Substitutions in an antibody Fv directed at a DUF2442 domain-containing protein

The binder, an antibody Fv, covers a surface formed by several strands, a helix and adjoining loops of a DUF2442 domain-containing protein from Pseudomonadota. All structures and binding outcomes described here are computed, and none is measured.

Target sequence: MRDVIPLPGYRLAVRFHDGTAGTVDMAAMITAPTAGVFARLRDPAEFARVHVLYGVVTWPGEIDLAPDAMHDALAATGEWVLAA

Starting Fv: VH: EVQLVESGGGLVQPGGSLKLSCAASGFTDDSDYMNWVRQAPGKGLEWVARINNPNNDDDTYYADSVKDRFTISRDDSKNTAYLQMNNLKTEDTAVYYCARAIVYYGLIFEYWGQGTLVTVSS VL: QTVVTQEPSLTVSPGGTVTLTCGSSTGEEDFIVAVNWVQQKPGQAPRGLIGSTDIRASGTPARFSGSLLGGKAALTLSGVQPEDEAEYYCLLWGIRGQVFGGGTKLTVL

Numbering is sequential along each chain. Binder residues carry VH or VL, and all others belong to the target. Each mutant is made from and compared with the reference, the best design so far, which is initially the starting Fv.

Introducing VH Y33H sharply lowers predicted affinity. The CDR-H1 tyrosine only grazes target V4, I5 and P6, yet the histidine mutant cannot be placed reliably on the target. Such light contacts do not explain so large a loss, and the tyrosine stays.

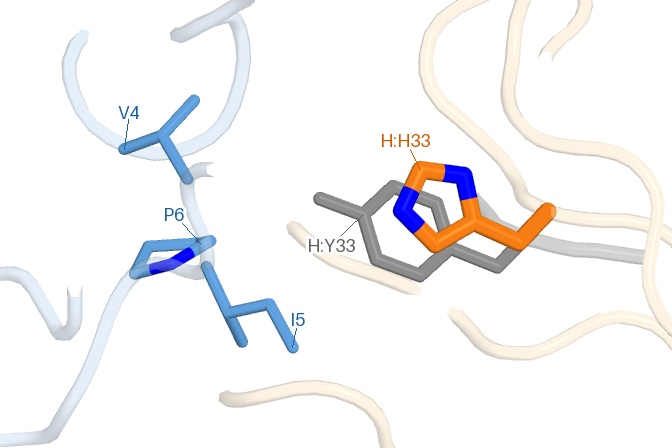
VH Y33H beside target V4, I5 and P6, with the old side chain in gray, the new one in orange and target residues in blue. The close-ups each come from a single predicted structure, whose polar contacts are dashed; a bond that most other predictions lack is treated as absent in the text.

For VL R96E, predicted binding is much weaker than that of the reference. The CDR-L3 arginine rests against target R15 despite their shared positive charge, and with glutamate no dependable complex emerges. Acidic target D3 also lies nearby, so reversing the charge may exchange one repulsion for another. The arginine is retained.

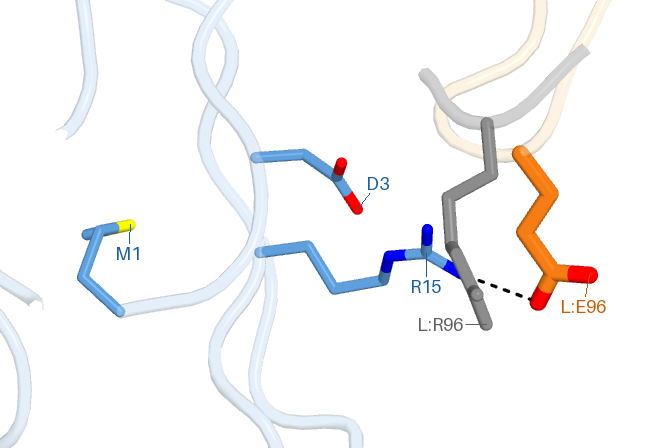
VL R96E with target M1, D3 and R15.

Taken alone, VH N56R is predicted to bind far less tightly. The CDR-H2 asparagine lies against target H51. The mutant's binding mode is uncertain, leaving no contacts to explain the loss, and the reference stands.

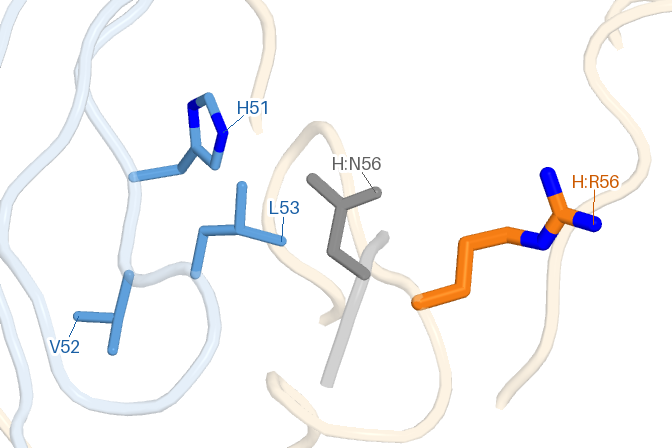
VH N56R laid onto the reference pose, near target H51, V52 and L53.

With VH D30N and VH R50K installed, the Fv is expected to be a far inferior binder. In the reference, VH D30 forms a salt bridge with target R49 and VH R50 brushes target I5, while the mutant has no well-defined placement. Neutralizing the aspartate plausibly costs that attraction, but the two effects cannot be separated. Neither substitution is kept.

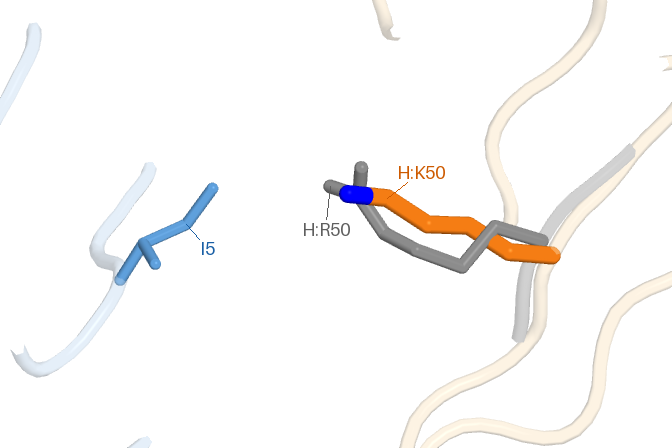
VH R50K laid onto the reference pose, beside target I5.

The mutant carrying VH N55Y and VH N56Q has greatly increased predicted affinity. VH N55 has no stable partner, whereas the tyrosine hydrogen-bonds to target R49 and packs against R49 and P60. The glutamine, one methylene longer than asparagine, keeps the H51 contact and reaches the backbone of target V4 and V50 with hydrogen bonds. Elsewhere, VH Y61 stops packing against target D3, and VL R96 comes near the like-charged target R2. The added CDR-H2 contacts probably outweigh these costs, and the pair enters the reference together.

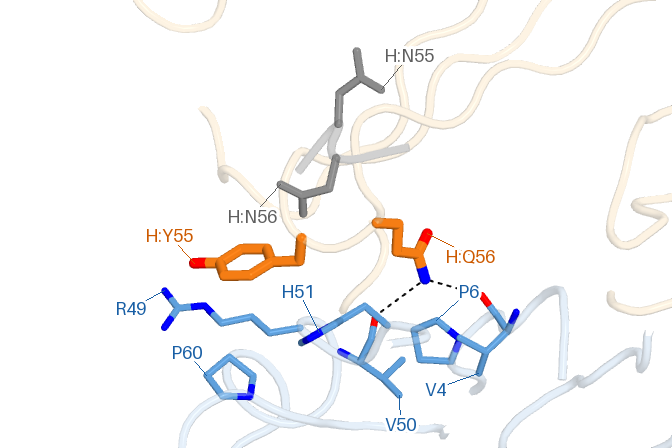
VH N55Y and VH N56Q with target V4, P6, R49, V50, H51 and P60, the old binder laid onto the new pose.

Introducing VH R50L greatly lowers modelled affinity. The arginine makes only marginal contact with target I5, but with leucine the Fv finds no convincing position. That contact does not account for the loss, and the arginine remains.

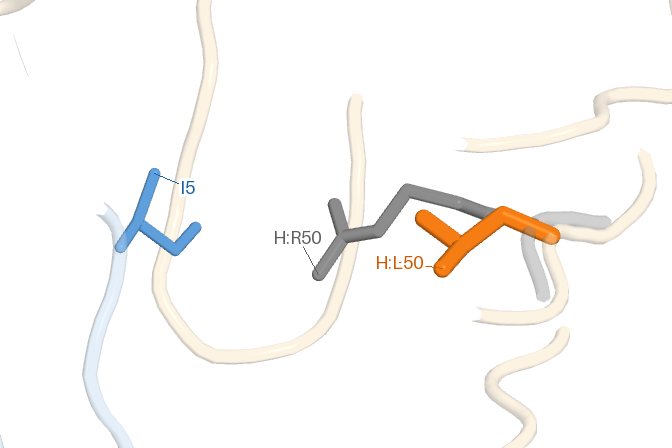
VH R50L laid onto the reference pose, next to target I5.

For VL I95F, predicted binding improves on the reference. Both side chains at this CDR-L3 position cover target D3, I5, A13, V14 and R15, so the larger aromatic ring may fill the same strand surface more completely. Although VH Y61 loses its hydrogen bond to target D3, this mutant becomes the reference.

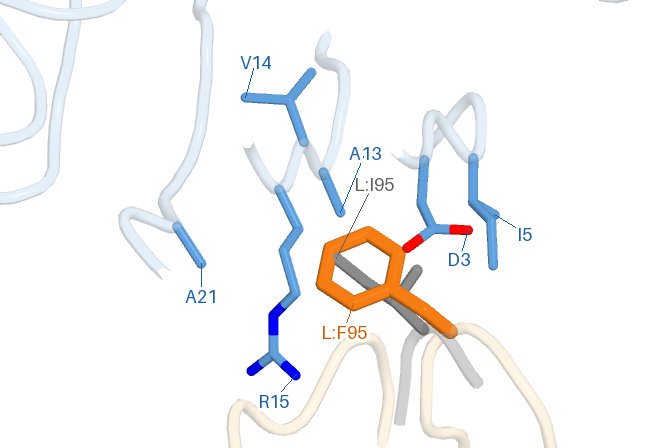
VL I95F against target D3, I5, A13, V14, R15 and A21.

On its own, VL F31E is expected to bind less tightly. The CDR-L1 phenylalanine lies over target A21 and G22, whereas glutamate only skims R15 and A21. Alanine and glycine offer a flat, uncharged patch that probably suits a ring better than a carboxylate. The substitution is dropped.

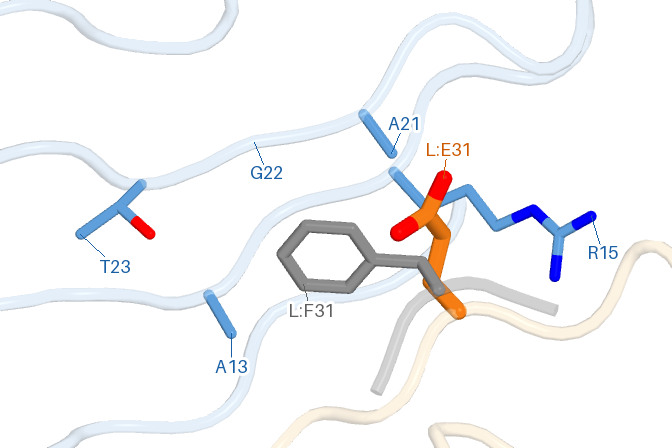
VL F31E with target A13, R15, A21, G22 and T23.

With VH D30Y and VH R50K in place, the Fv is predicted to be a much poorer binder. The salt bridge to target R49 gives way to a glancing tyrosine contact with A48, and lysine lacks the arginine's light touch on target I5. VH Q56 also loses its hydrogen bond to the target V50 backbone. Both mutants that remove the aspartate include VH R50K, so the cost of the salt bridge alone is unknown. The reference is unchanged.

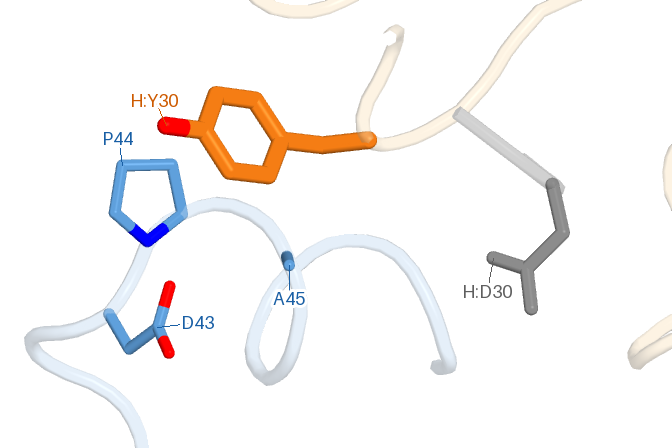
VH D30Y near target D43, P44 and A45, the old binder laid onto the new pose.

The mutant combining VH Y55N and VH Q56R has greatly decreased computed affinity. Asparagine still touches target R49 but loses the hydrogen bond to it and the contact with P60. Arginine preserves both backbone hydrogen bonds while moving from target H51 to R49, a like charge. Those backbone bonds alone appear insufficient, and both substitutions are discarded.

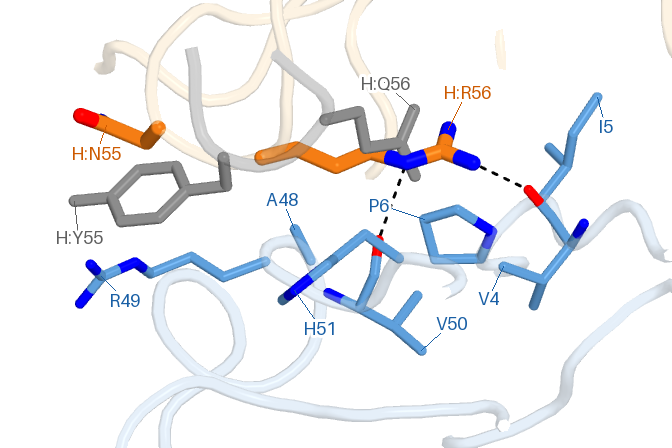
VH Y55N and VH Q56R with target V4 to P6 and A48 to H51, the old binder laid onto the new pose.

Introducing VH L107E and VL F31Y strongly lowers predicted affinity. Glutamate scarcely reaches target I5, against which the CDR-H3 leucine packs, and tyrosine loses the phenylalanine's hold on target A21 and G22. The Fv shifts, so that VH R50 and VH Y61 engage target D3, while VH Y55 loses its R49 hydrogen bond and P60 contact and VH Q56 its bond to V4. Added polarity at two nonpolar contacts may be responsible. Neither change is carried forward.

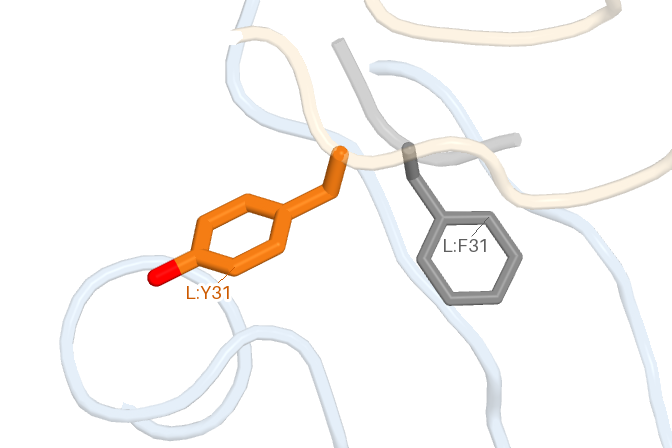
VL F31Y, the old binder laid onto the new pose, with no target residue close enough to be drawn.

For VH D58Y, VH Y104P and VH Y105T together, predicted binding is improved. VH positions 58 and 105 have no lasting target contact before or after, and proline trades the tyrosine's packing against target P44 for a faint contact with P8. Neighbouring VH V103, however, gains target L7 and P8. CDR-H3 may be seated better, although no single substitution can be credited. All three join the reference.

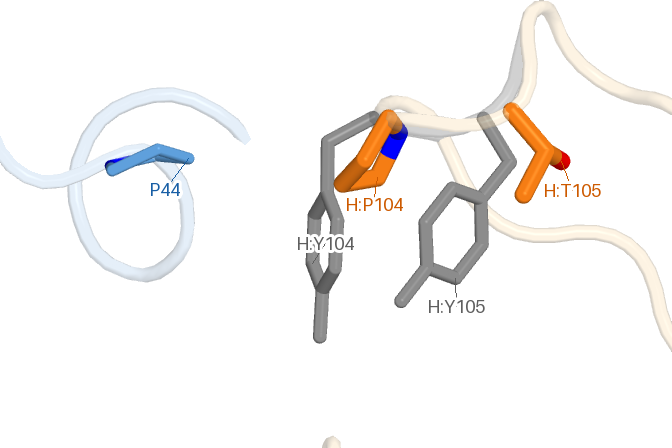
VH Y104P and VH Y105T with target P44.

Taken together, VH S31D and VL I55T are predicted to loosen binding. The CDR-H1 serine sits against target A48, whereas aspartate only grazes A45. The CDR-L2 isoleucine contacts target P8, which threonine does not, and VH V103 also loses P8. Reduced packing at either site could explain the result, and the pair is set aside.

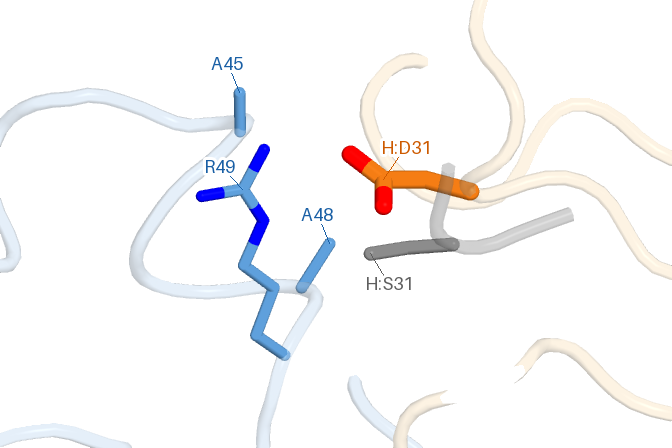
VH S31D beside target A45, A48 and R49.

With VH Y33W, VH V103L and VL R96S installed, the Fv is expected to be an inferior binder. Tryptophan makes firmer contact with target I5 than tyrosine does, but leucine retains only P6 of the valine's partners P6, L7, P8 and A48. Serine hydrogen-bonds to target R15 and removes the like-charge pairings, at the price of the arginine's salt bridge with D3 and packing against R2 and D3. New contacts from VH P104 to target P44 and A48, and from VH L107 to I5, apparently do not compensate. The reference stands.

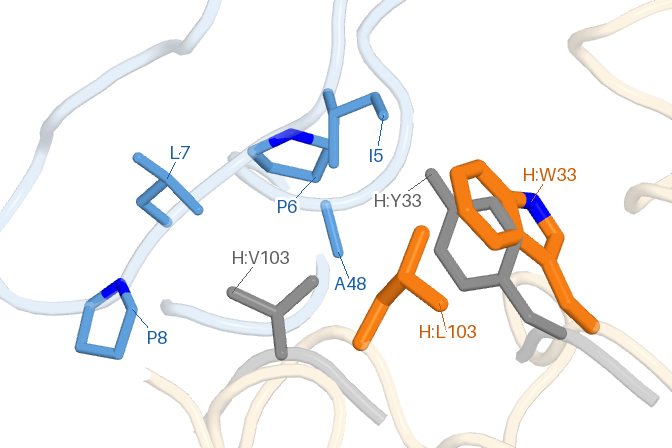
VH Y33W and VH V103L with target I5, P6, L7, P8 and A48.

The VH S31R mutant has sharply decreased modelled affinity. The serine's contact with target A48 disappears, and arginine finds no steady partner. As aspartate also loses that contact, a small neutral side chain seems to suit this part of the helix. Serine is kept.

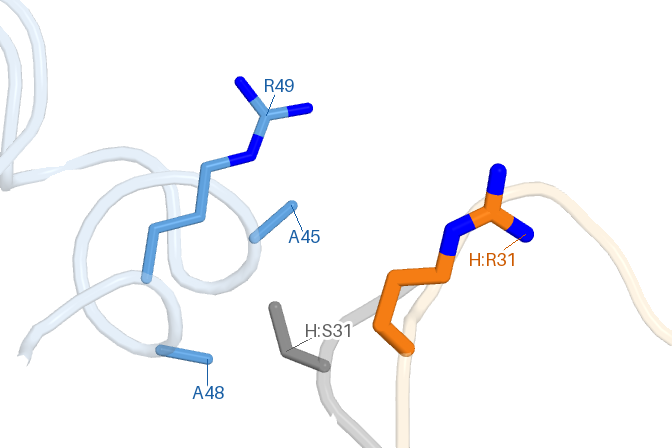
VH S31R beside target A45, A48 and R49.

Introducing VH Y55G, VL I55V and VL G94V greatly lowers predicted affinity. In the reference, the tyrosine engages target R49 and P60, the isoleucine meets P8, and the glycine just reaches I5. The mutant yields no trustworthy complex. Removing the ring is a plausible cause, though either valine could contribute, and none of the three is adopted.

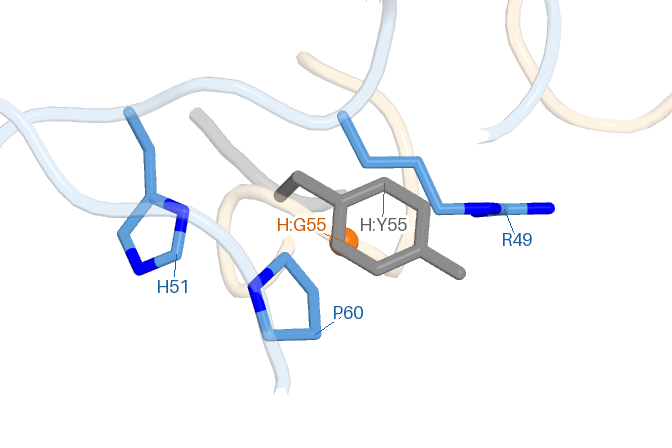
VH Y55G with target R49, H51 and P60.

For VL F95Q, computed binding is much weakened. The ring's broad coverage of the strands shrinks to slight contacts with target R2 and R15, and the Fv moves. VH R50 and VH Y61 pick up target D3, but the VH D30 salt bridge is lost, along with the packing of VH S31 against A48 and VH Y55 against P60. A hydrophobic residue here probably helps position the whole Fv, and phenylalanine stays.

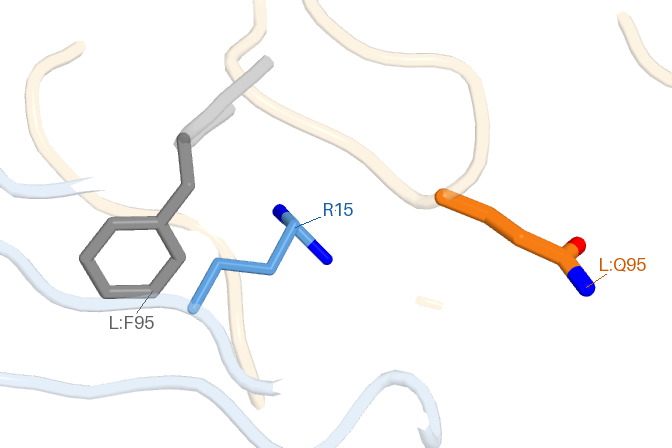
VL F95Q with target R15, the old binder laid onto the new pose.

The best design overall carries VH N55Y, VH N56Q, VH D58Y, VH Y104P, VH Y105T and VL I95F. It is predicted to bind far better than the starting Fv, and its interface is modelled with confidence.

Final Fv: VH: EVQLVESGGGLVQPGGSLKLSCAASGFTDDSDYMNWVRQAPGKGLEWVARINNPYQDYDTYYADSVKDRFTISRDDSKNTAYLQMNNLKTEDTAVYYCARAIVPTGLIFEYWGQGTLVTVSS VL: QTVVTQEPSLTVSPGGTVTLTCGSSTGEEDFIVAVNWVQQKPGQAPRGLIGSTDIRASGTPARFSGSLLGGKAALTLSGVQPEDEAEYYCLLWGFRGQVFGGGTKLTVL

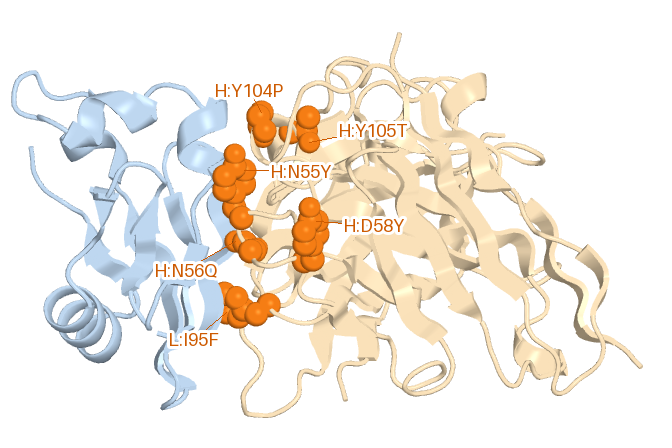
The final complex, with the target in pale blue, the binder in pale orange and side chains that differ from the start as orange spheres.

On this target's strands, the predictions favor nonpolar packing: phenylalanine at VL 95 over I5 and A13 to R15, phenylalanine at VL 31 over A21 and G22, and, on evidence from combined substitutions, VH V103 and VL I55 around P6 to P8. Around the helix and the loop after it, they favor specific polar contacts: VH Y55 and an acidic VH D30 at target R49, VH Q56 bonding to the V4 and V50 backbone, and a small serine at VH 31 against A48. They also favor keeping VH Y33 and VH R50 despite their sparse contacts. They disfavor polar replacements for the two phenylalanines, arginine at VH 31 or VH 56, and charge reversal at VL 96, where target D3 lies among the basic R2 and R15.